A helical minibinder against a Centruroides tocopherol transfer protein-like target

A surface rich in nonpolar side chains poses a problem of fit: burying it is favorable, but greasy contacts have little directionality, and a partner must somehow settle into one orientation. The site considered here, on alpha-tocopherol transfer protein-like isoform X1 from Centruroides, is such a surface, and the partner is a 67-residue minibinder. All the structures and binding effects described, however plausible, are computed rather than measured.

The target sequence, possibly one domain of the protein, is: MNKIILKNSIFPEETELFSWDENALETFKNLINEEGIKCRMDDIFLLGFLRAKSFEVEKSLDMLKSYYDIRIQYFQYFKDLLPSKVEHALSLNCVQFLPRPDKKGRYIFINRIGNWKTSIANAIDLFRTLMLYFDFQVNFHRTQVNEIVYITDAAGYCTSHFLQLTPKLVNATMNILFKDSYQIHYSELHVVNMNFIMKAVVNIFKPLLSQELKKKLHFHSGLGNLHEFVSPECLPLEYGGNLPSFDPTETNKMIKDNEEFFRINEEYLMMYKEEIDKKSSR

The starting binder is: MDERVREKFRELLRIIDRMAENGFNSDDVREYRRLFQEMYRENRDDEELRERLYYLYLLIEALEEEQ

The site comprises two largely helical stretches of the target, roughly Thr159 to Val170 and Phe196 to Ile204, which the binder meets with its first and third helices. Every mutation is made in the binder, and each design is built on and compared with the best so far, the incumbent.

The first design changes leucine 13 to glycine and leucine 59 to tryptophan. Leu13, in the first helix, rests on target Leu163, and Leu59, in the third, on target Phe162. Were the binder to take on both, predicted binding would be about the same, so the incumbent stays. Gly13 only grazes target Thr159, while Trp59 spreads over target Phe162, Phe196, Ile197, Ala200 and Val201 and hydrogen-bonds to the Ile197 backbone. A gain may offset a loss, but the effects cannot be separated.

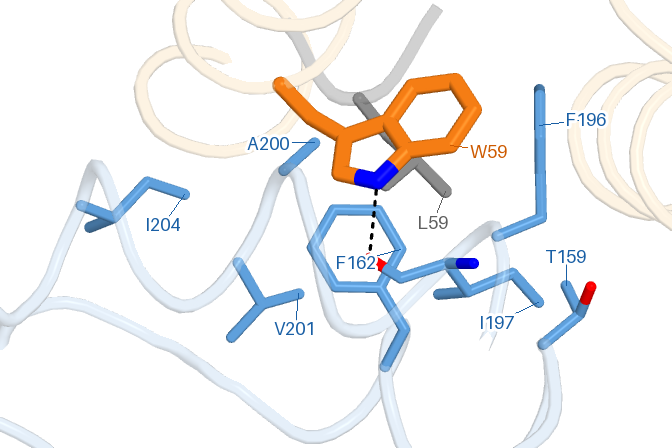
Leucine 59 (gray) to tryptophan (orange), with target residues in blue, including Phe162, Phe196 and Ile197. In every panel, a dashed line is a polar contact in that particular model; a bond that most other predictions lack is treated as absent in the text.

Binder Ala20 lies against target Ile197. As a result of changing alanine 20 to glycine, predicted affinity decreases. No reliable pose emerges; glycine probably costs both a small nonpolar contact and some helix stability.

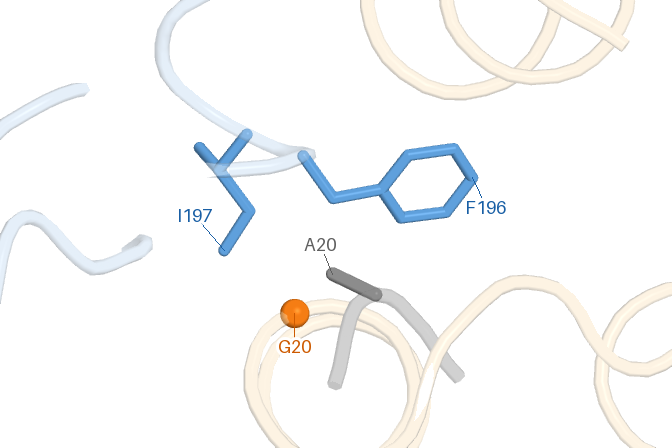
Alanine 20 to glycine, beside target Phe196 and Ile197.

The next mutation is leucine 59 to tyrosine, at the contact with target Phe162. From what the model says, it likely diminishes binding greatly, and the binder cannot be placed with confidence. Since tryptophan is tolerated here, at least alongside Gly13, burying a hydroxyl may be more troublesome than bulk alone.

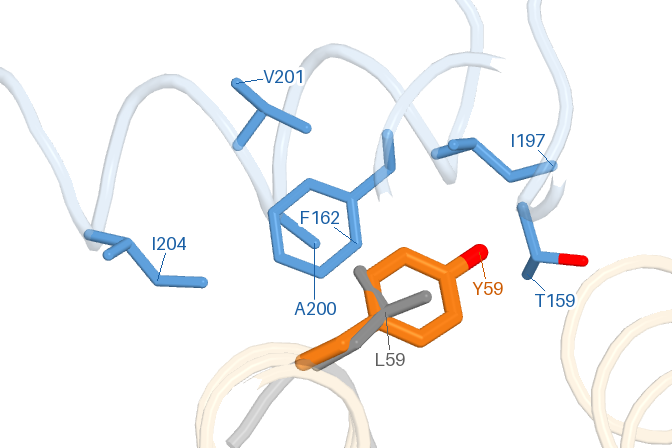
Leucine 59 to tyrosine, among target Phe162, Ile197, Ala200 and Ile204.

Changing leucine 63 to isoleucine alters a residue that touches target Phe196, Ile197 and Ala200. The computed verdict is strongly stabilizing for binding, and this design becomes the incumbent. The pose shifts: Ile63 keeps only target Phe196, which binder Ile16 and Ala20 now also reach, and Ile16 adds target Ile197. The benefit may come from this reseating more than from isoleucine itself.

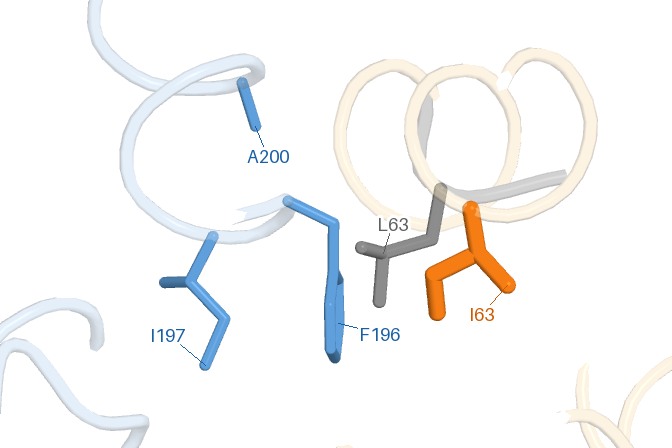
Leucine 63 to isoleucine, with target Phe196, Ile197 and Ala200.

Aspartate 17 to tyrosine comes paired with glutamate 66 to lysine. Asp17 hydrogen-bonds to target Thr159, and Glu66 lies on target Phe196. Of incumbent and variant, the better predicted binder is the incumbent, by far. Tyr17 touches the threonine without the hydrogen bond, Lys66 scarcely reaches the phenylalanine, and binder Ile16 loses its packing. Either mutation could be responsible.

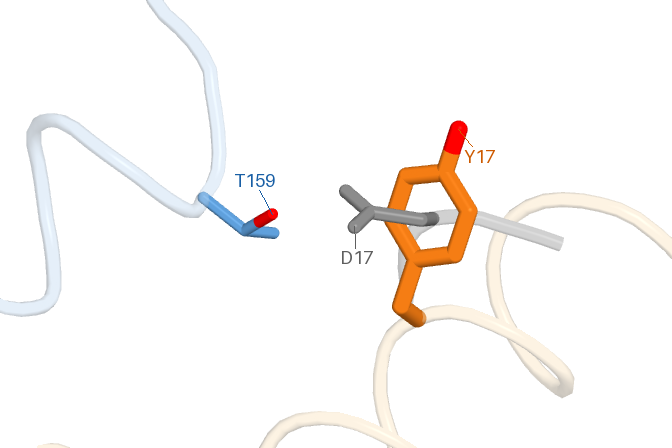
Aspartate 17 to tyrosine, next to target Thr159.

Binder Leu13 now covers target Thr159 and Leu163. Were the binder to change leucine 13 to lysine, the expected result would be a large loss of binding. Lys13 keeps those neighbors and adds target Ser160, while binder Asp17 stops packing on Thr159. The likely cost is a charge held against nonpolar surface, a penalty glycine would not pay.

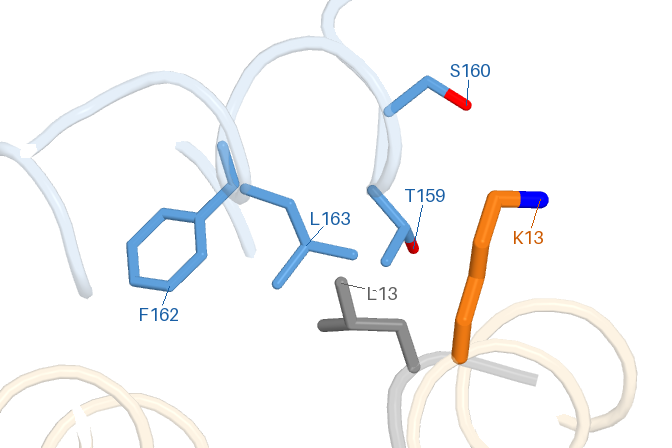
Leucine 13 to lysine, with target Thr159, Ser160, Phe162 and Leu163.

Another design combines aspartate 17 to glutamate, at the hydrogen bond to target Thr159, with tyrosine 55 to phenylalanine. Tyr55 nestles among target Phe162, Leu165, Thr166, Pro167, Val170 and Ile204. As a result of the pair, modelled affinity decreases sharply. Glu17 preserves the hydrogen bond, whereas Phe55 trades target Ile204 for Phe205, and binder Ile16 and Leu59 leave target Phe196. This design alone cannot apportion the blame.

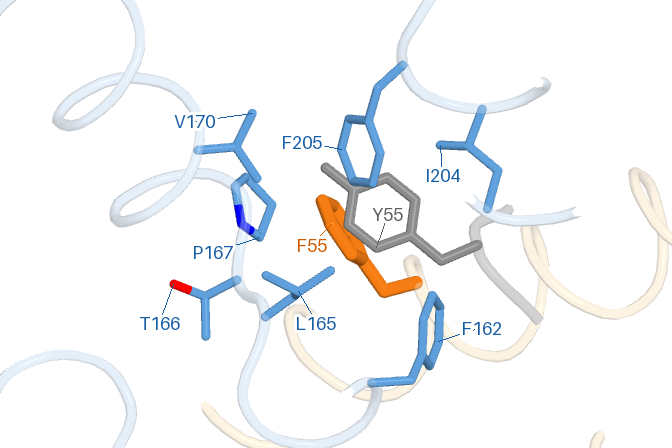
Tyrosine 55 to phenylalanine, among target Phe162, Pro167, Val170, Ile204 and Phe205.

Glutamate 66 to leucine puts a nonpolar side chain where the acid touches target Phe196. By the model's account, it likely diminishes binding severely, and no dependable pose is found. The position may be a partly solvated rim that suits a carboxylate despite its aromatic neighbor.

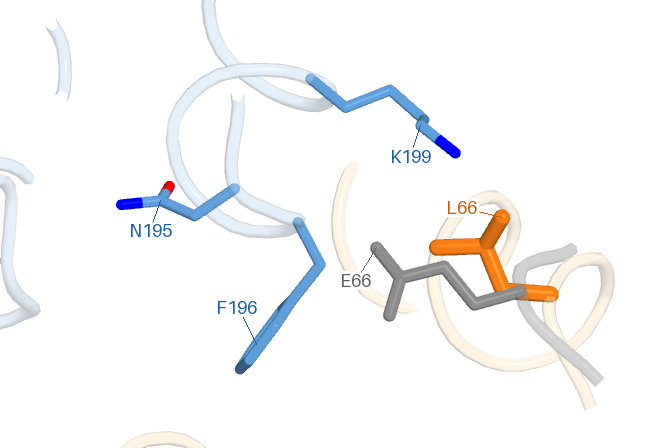
Glutamate 66 to leucine, laid onto the earlier design's pose near target Asn195, Phe196 and Lys199.

Isoleucine 16 to aspartate replaces a side chain bridging target Thr159, Phe196 and Ile197. The predicted verdict is strongly destabilizing for binding. The binder's placement becomes uncertain, plausibly because a carboxylate would have to shed water in a largely hydrophobic spot.

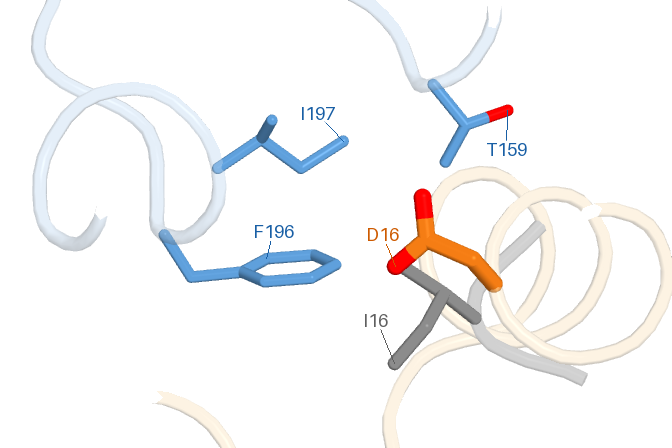
Isoleucine 16 to aspartate, laid onto the earlier design's pose by target Thr159, Phe196 and Ile197.

Tyrosine 55 to phenylalanine is then made alone, in the niche around target Phe162 and Pro167. Of the two designs, the incumbent is predicted to bind far better. The pose shifts, the ring leaves target Val170 and Ile204 for Phe205, and binder Arg52 loses target Pro167. Removing the hydroxyl thus suffices for a large loss. It may help orient the ring, although Tyr55 shows a hydrogen bond, to the target Leu165 backbone, in the starting design and not in the incumbent.

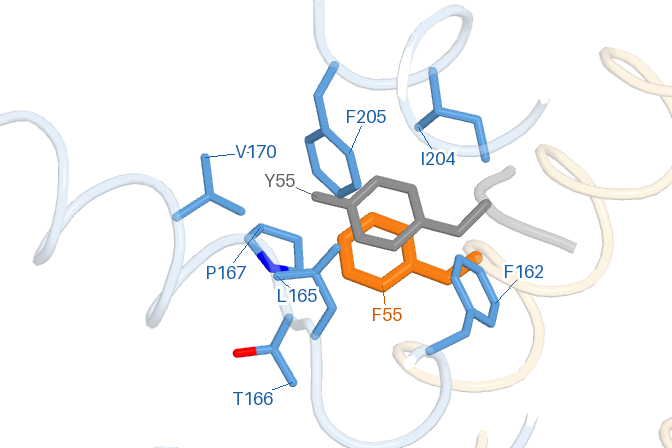
Tyrosine 55 to phenylalanine, with target Phe162, Leu165, Pro167, Ile204 and Phe205.

Glutamate 51 to tryptophan arrives with isoleucine 63 to leucine, a reversion. The old residues touch target Pro167 and Phe196, respectively. Were the binder to adopt both, predicted binding would improve, so both are carried forward. Each new residue keeps its predecessor's partner, while binder Glu48 gains target Pro167 and binder Ala62 gains target Phe196. Aromatic rings often stack well on proline, but neither mutation can be credited from this pair.

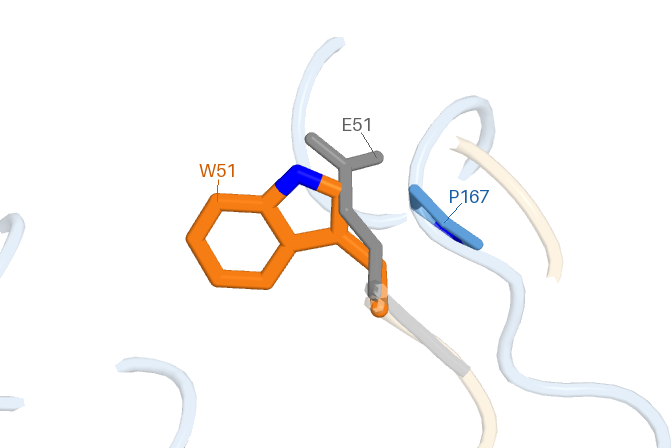
Glutamate 51 to tryptophan, beside target Pro167.

Glutamate 48 to phenylalanine and glutamate 66 to tyrosine likewise alter contacts with target Pro167 and Phe196. As a result, computed affinity decreases. Phe48 finds no lasting partner, and although Tyr66 extends over target Met194, Asn195, Phe196 and Lys199, binder Arg52 loses its hydrogen bond to the target Leu163 backbone. Gains at one end of the helix may loosen the other.

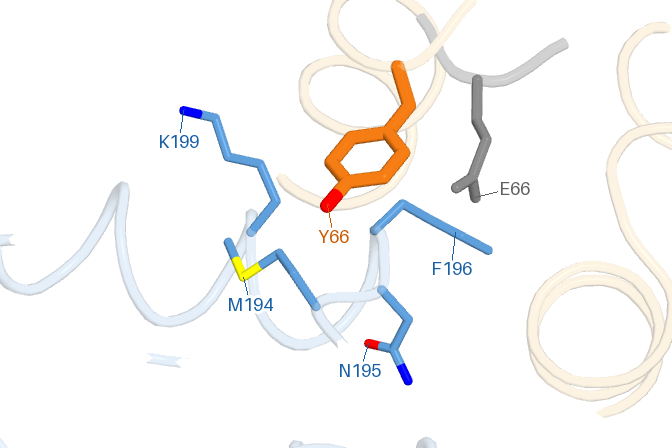
Glutamate 66 to tyrosine, with target Met194, Asn195, Phe196 and Lys199.

Binder Ala62 sits against target Phe196, Lys199 and Ala200. The model suggests that alanine 62 to glutamate likely diminishes binding. Glu62 retains these contacts and adds a hydrogen bond to target Asn203, so the contacts do not explain the loss; partial burial of the charge might.

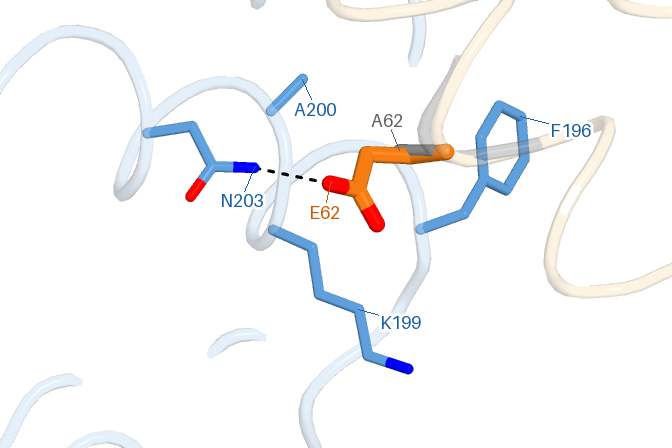
Alanine 62 to glutamate, among target Phe196, Lys199, Ala200 and Asn203.

Glutamate 66 to leucine recurs on the present incumbent, where the acid still rests on target Phe196. The modelled verdict is strongly destabilizing for binding. Leu66 keeps that contact, but distant binder residues Glu48 and Arg52 come away from target Pro167, and Arg52 loses its hydrogen bond. Glu66 may therefore influence how the whole helix sits.

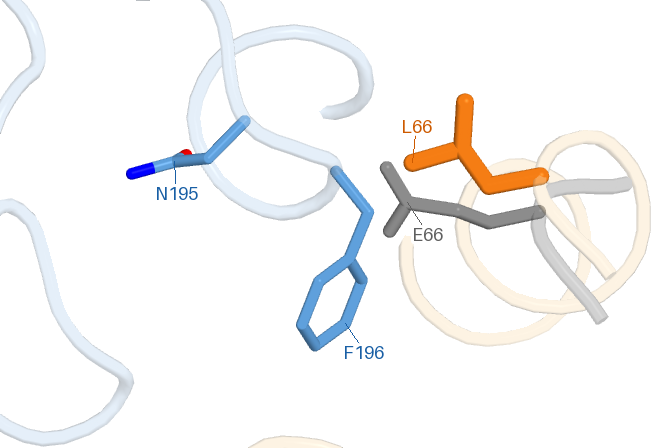
Glutamate 66 to leucine, beside target Asn195 and Phe196.

Leucine 49 to valine changes a residue with no persistent target contact. Of incumbent and variant, the better predicted binder is the variant, which takes over. Val49 also stays off the target, while binder Arg10 gains target Leu163. The effect seems indirect, perhaps through packing between the binder's helices.

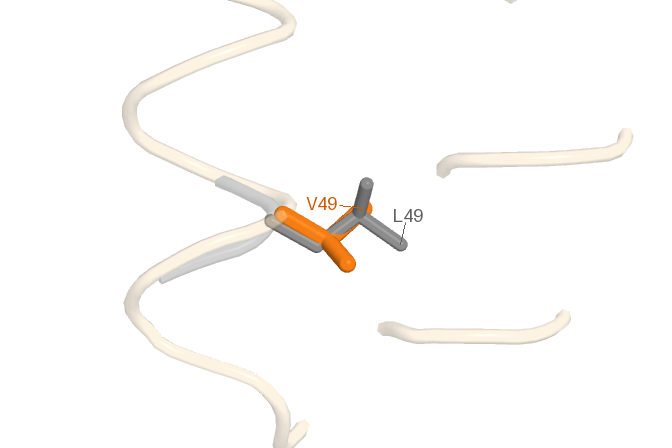
Leucine 49 to valine, with no target residue near enough to draw.

Binder Glu65 forms a salt bridge with target Lys199. Were the binder to change glutamate 65 to lysine, the predicted result would be a large loss of binding. Lys65 holds no contact, and binder Arg10, Glu48 and Arg52 lose packing as well. Turning attraction into repulsion is the probable cause.

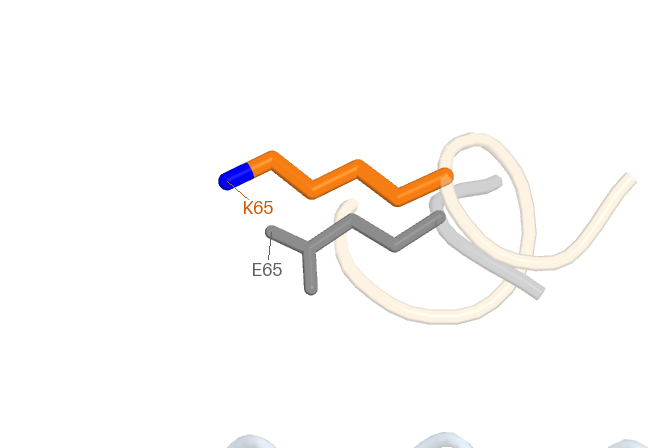
Glutamate 65 to lysine, with the old binder laid onto the new pose and no target residue near enough to draw.

Tryptophan 51 to glutamate restores the original residue at the contact with target Pro167. As a result, predicted affinity roughly holds, and the incumbent keeps Trp51. Glu51 touches the same proline, suggesting that the indole contributes little in this background.

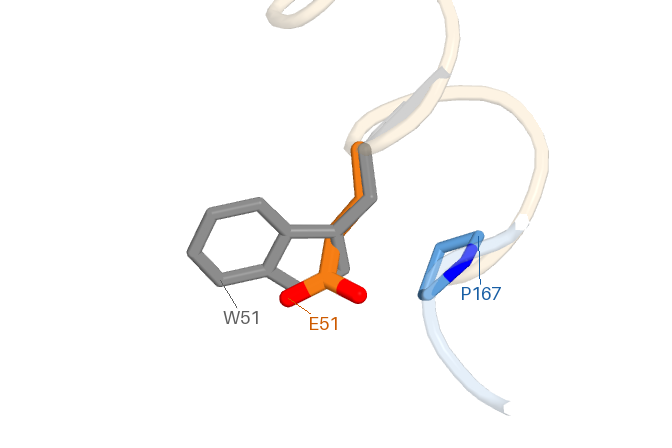
Tryptophan 51 to glutamate, next to target Pro167.

The best design overall differs from the start only by leucine 49 to valine and glutamate 51 to tryptophan. It has a confidently modelled interface and is predicted to bind far better, a margin that the contacts of those residues do not explain.

Its sequence is: MDERVREKFRELLRIIDRMAENGFNSDDVREYRRLFQEMYRENRDDEEVRWRLYYLYLLIEALEEEQ

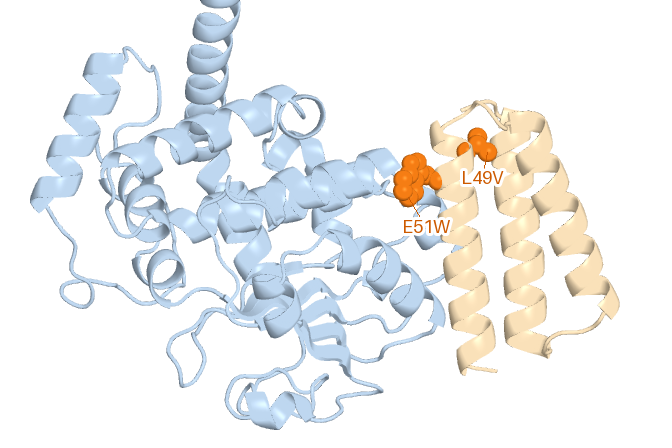
The whole final complex, with the target pale blue, the binder pale orange and side chains that differ from the start as orange spheres.

For this target, the predictions favor a nonpolar center: binder Leu13 on target Thr159 and Leu163, binder Leu59 between target Phe162 and Phe196, and binder Ile16, Ala20, Ala62 and Leu63 around that same Phe196. Position 63 accepts leucine or isoleucine, each appearing in an improved design. Position 55 calls for tyrosine, hydroxyl included, while position 51 takes tryptophan or glutamate, and valine is preferred to leucine at position 49, off the interface.

At the rim, they favor keeping the hydrogen bonds from binder Asp17 to target Thr159 and from binder Arg52 to the target Leu163 backbone, along with binder Glu65 opposite target Lys199 and glutamate at position 66. They disfavor the charges tried at positions 13, 16 and 62, glycine at 20, tyrosine at 59, lysine at 65 and leucine at 66. An added contact is no assurance of better predicted binding, particularly when it buries a charge or comes with losses elsewhere along the helix.